The binder covers a stretch of β-sheet on a SnoaL-like domain-containing protein, along with the neighbouring helix and loops. Part of this surface is polar, with exposed backbone groups and acidic side chains, and part is a patch of aromatic and aliphatic residues.

Target sequence: MDSYQAKKLVTDYIEAYNRFDVAGMMAPLHDEVTFRNVAGGEVSLTTHGKAEFQAQAEQAKQYFSQREQRVTDWQIADNRVEVLIDYSAVAAMDFPNGLKTGDTLQLQGKSVFQFADGKIIAIDDIS

Starting binder sequence: MKKLPPQQLLQPGVILFMQEERLKGLQARPDANSPKIKKQIEFVKREIKNLKRRYEARKELAKQ

Here is the predicted structure of the unmutated complex.
């Protein structure tokens, strides 16, 4: 897959995320996509395949009233795209960890995308 | 700017909550007893167990 095609798939995914558009997030995904959230060097959440991804992505829309992944850097290699992300969100509910409705969550992280058959087959959100 | 919780606990606490809500949703499915959903439930339970252990360890370090 050429770098333009890879960057387009990642851009489409991130813009859809920022719009709360789950169908748009799924369009660039392979049927066998694996999503992982990695925090402090350990996996904290994994989905296998589009069905699990869709269920989790739909559920995640309830937690924040605003959310944004802002890409600050791109590293594009053969079958791999890494993006540095400034993440911000506004809580839509009270979380048991003390985050309250209206509070802002801000963090910086990295997302790693891998490709097969012209689609995103792996997403690692690392923080 | 909000004081609590410390930055290193903010996202893990949110993810733990998400995983617990995910488990509740899976268990409430009409097909929760199907082999496929039972396997998914057990996988999510294992992730929750590991995440709770790590989250509690981080909370103890934050008190020091």
């Amino acid at each position: 897959m050429d770098s333009y095609q890879a960057k387009k798939l990642v851009t489409d995914y991130i813009e859809a995320y920022n719009r709360f558009d789950v169908a748009g997030m799924m369009a660039p995904l392979h049927d066998e996509v694996t999503f992982r959230n990695v925090a402090g060097g350990e996996v904290s959440l994994t989905t296998h395949g589009k069905a699990e991804f869709q269920a989790q992505a739909e559920q995640a829309k309830q937690y924040f009233s605003q959310r944004e992944q802002r890409v600050t850097d791109w590293q594009i290699a053969d079958n791999r795209v890494e993006v540095l992300i400034d993440y911000s969100a506004v809580a839509a509910m009270d979380f048991p960890n003390g985050l309250k409705t209206g509070d802002t969550l801000q963090l910086q992280g990295k997302s790693v995308f891998q490709f097969a058959d012209g689609k995103i087959i792996a997403i690692d959100d690392i923080s | 700017m909000k004081k609590l919780p410390p930055q290193q606990l903010l996202q893990p606490g949110v993810i733990l909550f998400m995983q617990e809500e995910r488990l509740k949703g899976l268990q409430a499915r009409p097909d929760a007893n199907s082999p496929k959903i039972k396997k998914q439930i057990e996988f999510v339970k294992r992730e929750i167990k590991n995440l709770k252990r790590r989250y509690e360890a981080r909370k103890e370090l934050a008190k020091q």

All structures and binding effects here are computed, not measured. The binder has 64 residues and meets the target with two helices. The first lies against target Tyr63, Phe95 and Leu107, while the second follows the target strand from Glu42 to Thr46. Each variant is built on the current lead, initially the starting design, and compared with it.

Gln11Asn shortens a first-helix side chain that rests on target Leu107 and hydrogen-bonds to target Ser127. The change is predicted to make a looser binder. Asn11 loses both contacts and only grazes target Asn97, the binder shifts, and its Leu10 leaves target Leu105. The shorter amide may fit less well in this setting.

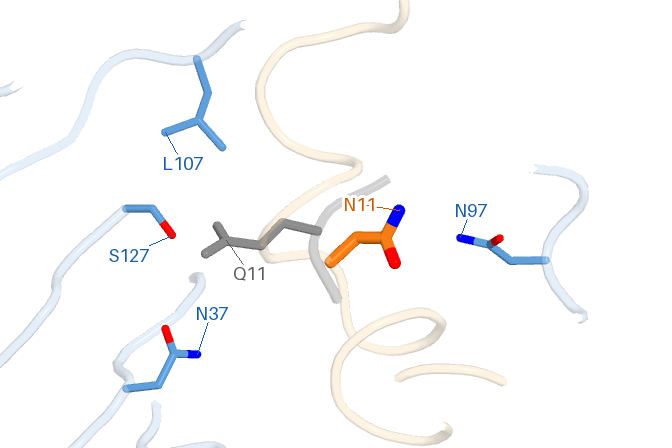
Gln11Asn near target Asn97, Leu107 and Ser127, with the old side chain gray, the new one orange and target residues blue. Throughout, dashed lines are the polar contacts of just the one model drawn; the text counts only contacts that most of the models share.

Met18Trp puts a large ring in the first helix, where methionine leans on target Tyr63. The computed verdict on binding is much worse. Trp18 still meets Tyr63, but the binder moves, suggesting that a rigid indole cannot settle where a flexible chain did.

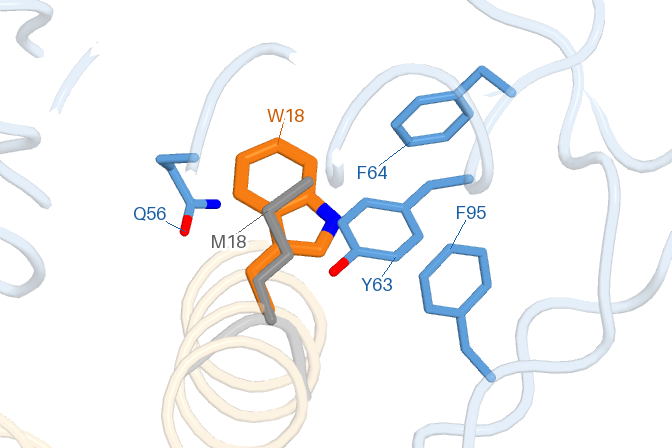
Met18Trp with target Tyr63, Phe64 and Phe95.

Pro5Val + Phe43Arg changes a loop proline that brushes target Asn97, Gly98 and Leu99, and a second-helix ring that lies on target Thr46. Afterwards, the binder is expected to gain affinity, and this variant becomes the current lead. Val5 settles against target Asn97 and Gly98. Arg43 hydrogen-bonds to target Thr46, contacts His48 and forms a salt bridge with Glu52. Arginine plausibly suits this polar, acidic spot better than phenylalanine, though the two changes cannot be credited separately.

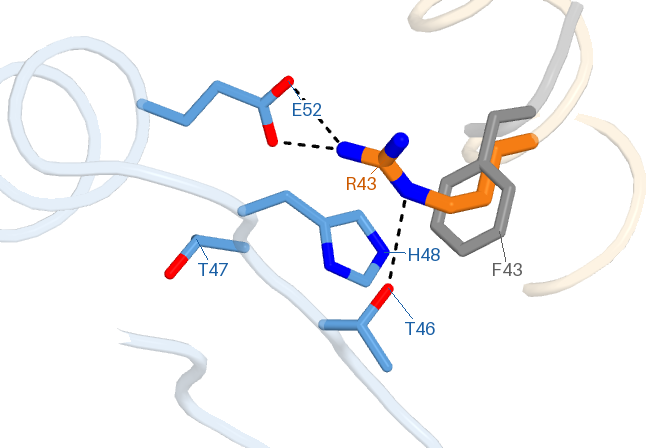
Phe43Arg with target Thr46, His48 and Glu52.

Phe17Tyr + Gly25Ile alters the first helix, where Phe17 sits among target Tyr63, Met93, Phe95 and Pro96, and Gly25 has no lasting partner. With both changes in place, the modelled binder holds about as before, so neither is kept. Tyr17 retains the ring's neighbours, and Ile25 reaches target Gln59, apparently to little effect.

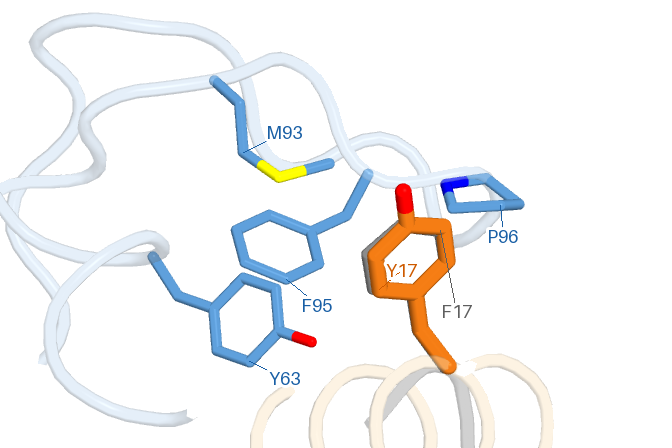
Phe17Tyr with target Tyr63, Met93, Phe95 and Pro96.

Gln11Asn returns on the current lead, whose glutamine still touches target Leu107 and Ser127. It is predicted to loosen binding. This time Asn11 preserves both the packing and the hydrogen bond, so the contacts do not explain the loss.

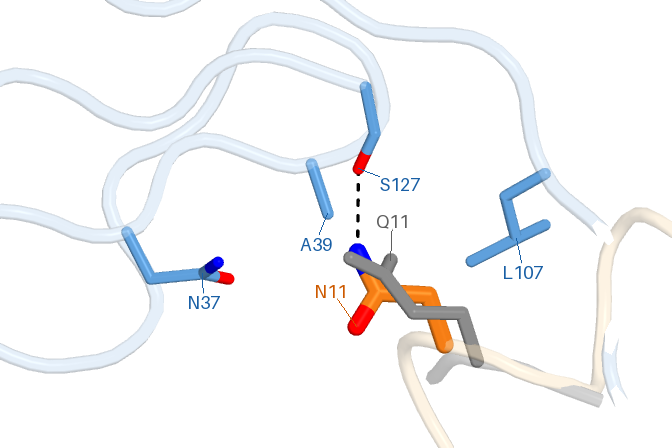
Gln11Asn with target Asn37, Ala39, Leu107 and Ser127.

Phe17Tyr alone adds a hydroxyl to the ring beside target Tyr63, Met93, Phe95 and Pro96. The verdict on predicted binding is steady. The ring keeps those partners, and binder Arg22 gains packing and a hydrogen bond with target Gln56. The aromatic face common to both residues is probably what matters.

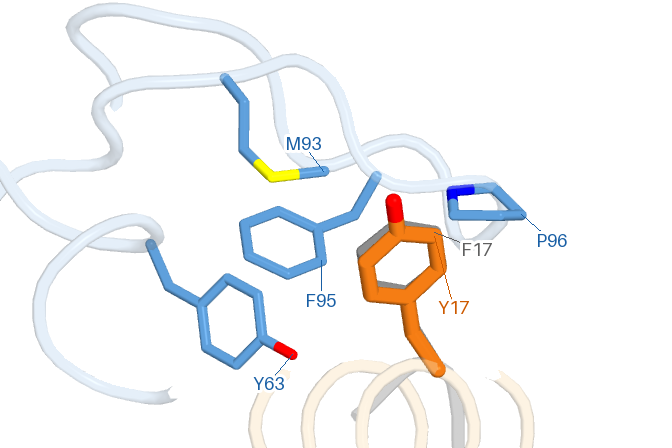
Phe17Tyr among target Tyr63, Met93, Phe95 and Pro96.

Gly25Ile alone places a branched side chain where there was no stable contact. After this change, computed affinity is about level with the current lead. Ile25 lies against target Gln59, but touching a flexible polar side chain may bury too little hydrophobic surface to help.

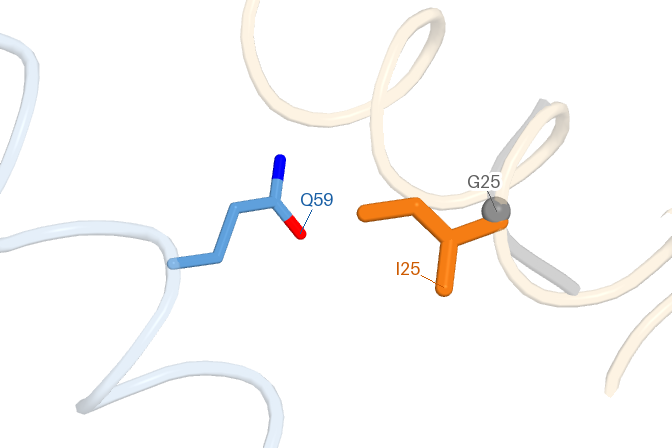
Gly25Ile with target Gln59.

Met18Arg + Arg54Gln replaces the methionine on target Tyr63 and a second-helix arginine that grips target Glu42 through packing, a salt bridge and a backbone hydrogen bond. Once both are made, the binder is expected to hold more loosely. Arg18 stays on Tyr63 and its backbone bonds to target Gln59, while Gln54 merely rests against Glu42. The lost charge pair could be responsible, as could the new charge at position 18.

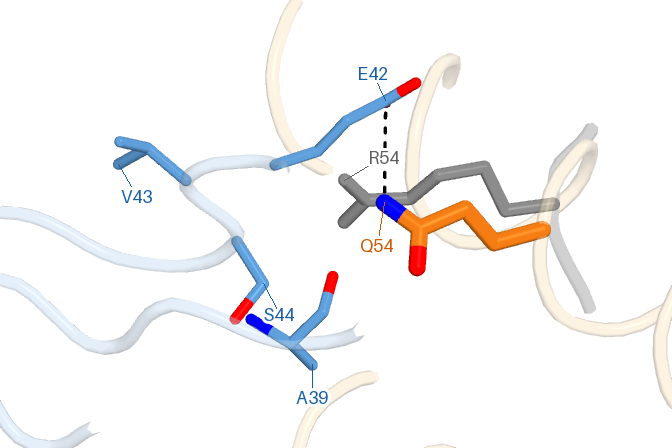
Arg54Gln with target Ala39, Glu42, Val43 and Ser44.

Gln11Phe + Gly25Arg exchanges the glutamine at target Leu107 and Ser127 and the glycine that lacks a regular contact. The pair leaves the binder neither tighter nor looser in the prediction. Phe11 gives up the hydrogen bond and lies on target Leu105 and Leu107, while Arg25 bonds to target Gln56 and Gln59. Binder Met18 also picks up target Leu45 and Ala60. These additions may simply offset the lost bond.

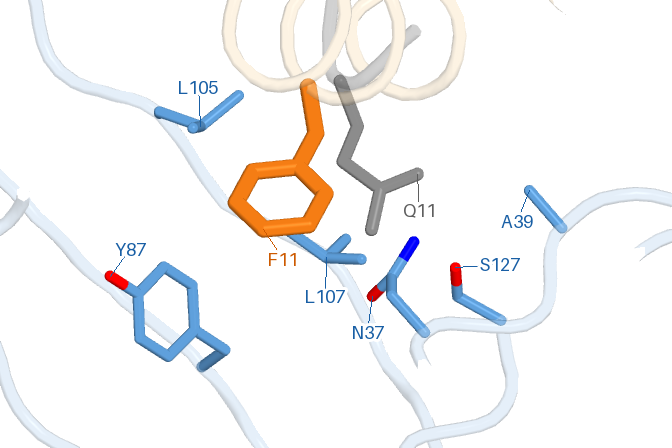
Gln11Phe with target Tyr87, Leu105, Leu107 and Ser127.

Gln7Asn + Gln19Trp changes two first-helix glutamines. In the current lead, Gln7 has no persistent partner, whereas Gln19 hydrogen-bonds to the backbone of target Ser44 and touches Leu45. Predicted binding is far worse. The binder cannot be placed reliably, so its new contacts are unknown. A bulky ring disrupting the bond to the strand is a reasonable guess, although Asn7 may contribute.

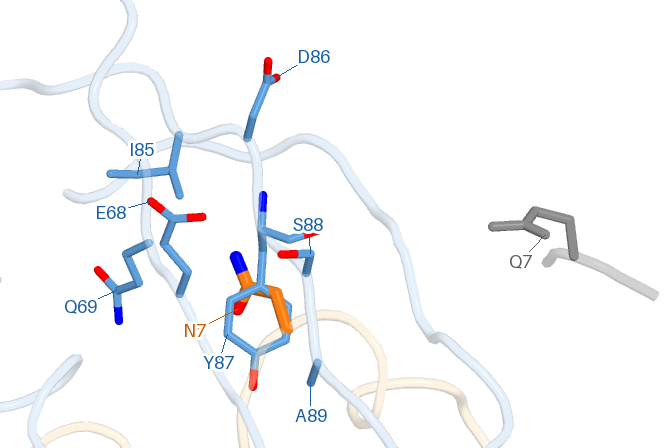
Gln7Asn, with the variant laid onto the earlier design's pose, and target Ile85, Asp86 and Tyr87.

Gln19Glu + Gln40Tyr alters the glutamine at target Ser44 and Leu45, and a second-helix glutamine lying on target Glu52. The binder then shows a large computed loss in affinity. Tyr40 stays on Glu52, but Glu19 hardly reaches the strand. The binder shifts, its Leu10 leaving target Asn97 and Leu105 and its Gln11 leaving target Leu107. Glutamate cannot donate a hydrogen bond to a backbone carbonyl as glutamine can, which may explain part of the loss.

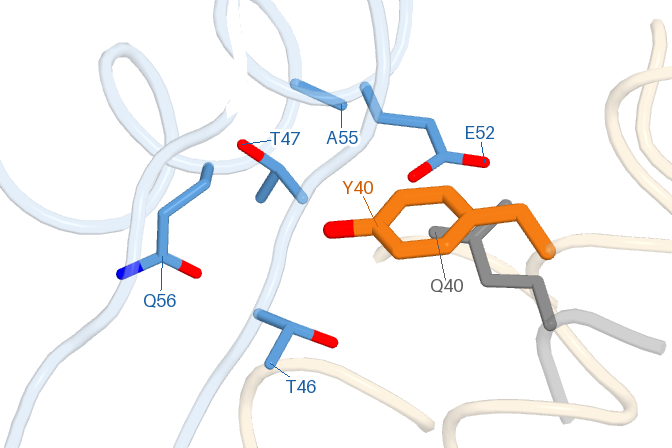
Gln40Tyr with target Thr46, Glu52 and Gln56.

Pro12Met replaces a first-helix proline that has no consistent contact with the target. With it, the binder is predicted to bind more tightly, and the variant becomes the current lead. Met12 only skims target Ala39. Elsewhere, binder Gln7 settles on target Gln106 and binder Arg58 bonds to the backbone of target Gly40, while binder Gln11 loses its bond to target Ser127. The benefit may be indirect: removing proline restores a backbone NH and could let the helix seat better.

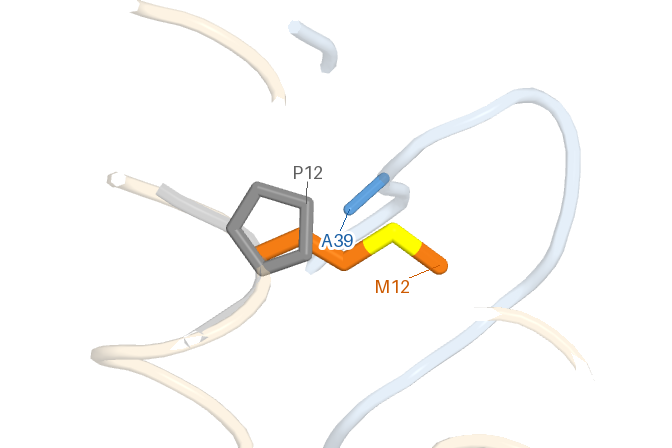
Pro12Met with target Ala39.

Gln19Leu + Arg54Met makes two polar residues hydrophobic. Gln19 bonds to the backbone of target Ser44, and Arg54 now bonds to the backbone of target Ala39 and Val43 while pairing with Glu42. The expected result is a looser binder. Leu19 and Met54 still touch target Leu45 and Glu42 respectively, but the hydrogen bonds and salt bridge are gone. Packing alone seems a poor substitute, though the cost cannot be divided between the sites.

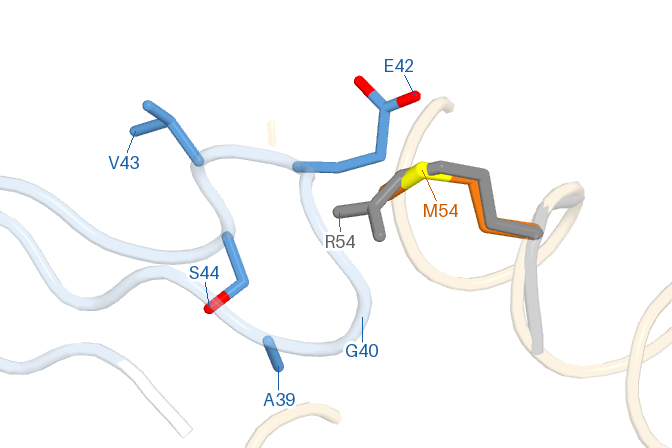
Arg54Met with target Ala39, Glu42 and Val43.

Gln11Asn is now made beside Met12, in a lead where the glutamine touches only target Leu107. The computed verdict is steady, and the lead stands. Asn11 contacts target Leu105 and Leu107 and bonds to Ser127. Its earlier penalty is absent, perhaps because the glutamine it replaces no longer has a Ser127 bond of its own.

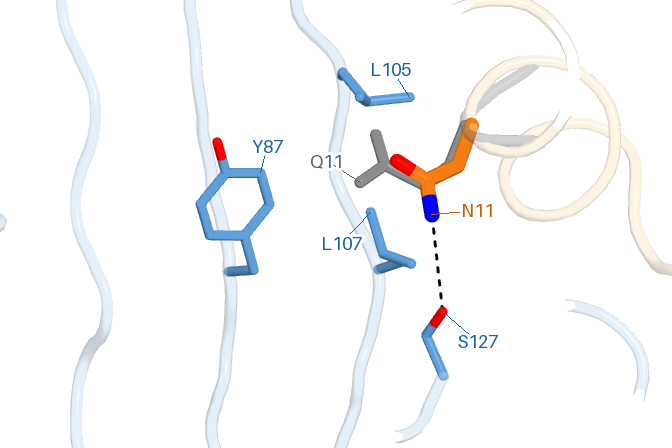
Gln11Asn with target Tyr87, Leu105, Leu107 and Ser127.

Phe17Tyr is repeated on this lead, where the ring still faces target Tyr63, Met93, Phe95 and Pro96. Afterwards, modelled affinity is on a par with the current lead. Tyr17 holds the same partners, and binder Leu10 gains target Leu99. The hydroxyl again appears to be tolerated without being useful.

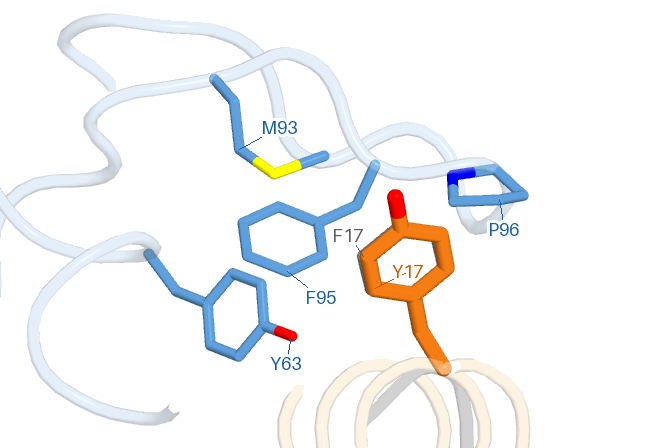
Phe17Tyr beside target Tyr63, Met93, Phe95 and Pro96.

Gln11Asn + Phe17Tyr changes both the glutamine on target Leu107 and the ring in the patch around target Phe95. Once they are combined, the binder is predicted to bind much as before. Each new residue makes the contacts it made alone on this lead, with no sign that they cooperate.

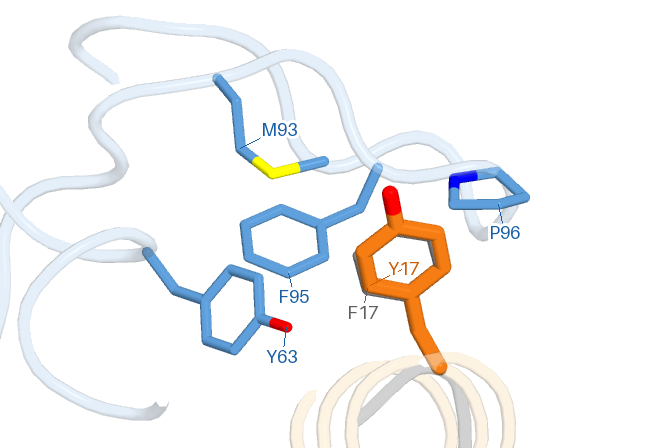
Phe17Tyr in the paired variant, with target Tyr63, Met93, Phe95 and Pro96.

Leu10Gln puts a polar side chain at a first-helix position whose backbone bonds to target Asn97. This is expected to make the binder neither tighter nor looser, and it is not kept. Gln10 retains the bond and touches target Leu105, while binder Gln7 loses its bond to the backbone of target Gln106. A contact made through the main chain probably depends little on the side chain.

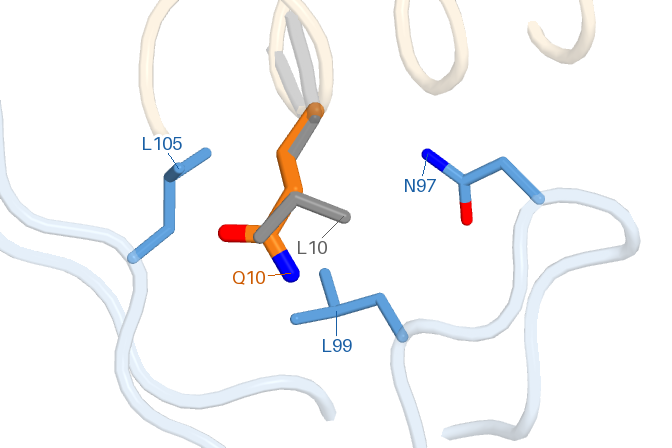
Leu10Gln with target Asn97, Leu99 and Leu105.

The best design overall carries Pro5Val + Pro12Met + Phe43Arg. It is predicted to bind far better than the starting design, and its interface is modelled with confidence.

Final binder sequence: MKKLVPQQLLQMGVILFMQEERLKGLQARPDANSPKIKKQIERVKREIKNLKRRYEARKELAKQ

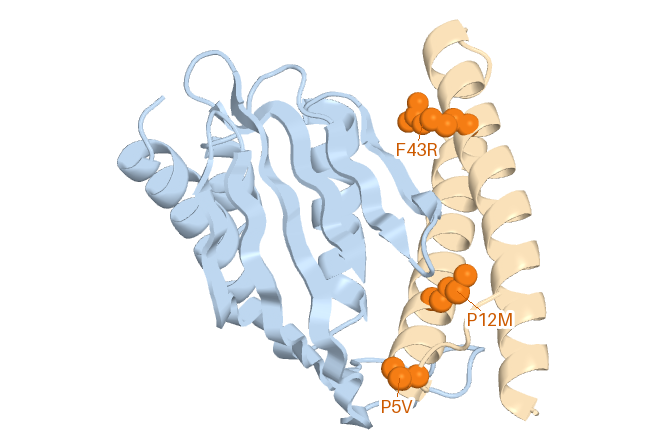
The final complex, with the target pale blue, the binder pale orange and the side chains of Pro5Val, Pro12Met and Phe43Arg as orange spheres.

On the target's hydrophobic patch, the predictions favor binder Val14 against target Phe64 and Phe95, an aromatic ring at binder position 17, whether phenylalanine or tyrosine, and flexible methionine at 18. Along the polar strand, they favor side chains that bond to the target's backbone: binder Gln19, Arg22, Glu47, Arg54 and Arg58. Positive charges complement the acidic sites, with binder Arg22 and Arg43 at target Glu52 and binder Arg54 at target Glu42. Several of these roles rest on modelled contacts alone, and Arg43 is supported only together with Val5. Methionine is preferred to proline at binder position 12.

The predictions argue against tryptophan at binder position 18, against asparagine at 11 while Pro12 remains and, on the evidence of paired changes, against giving up the polar bonds of Gln19 and Arg54. Added contacts at binder positions 10 and 25 bring no computed gain, so preserving the bonds to the strand appears to matter more than touching extra surface.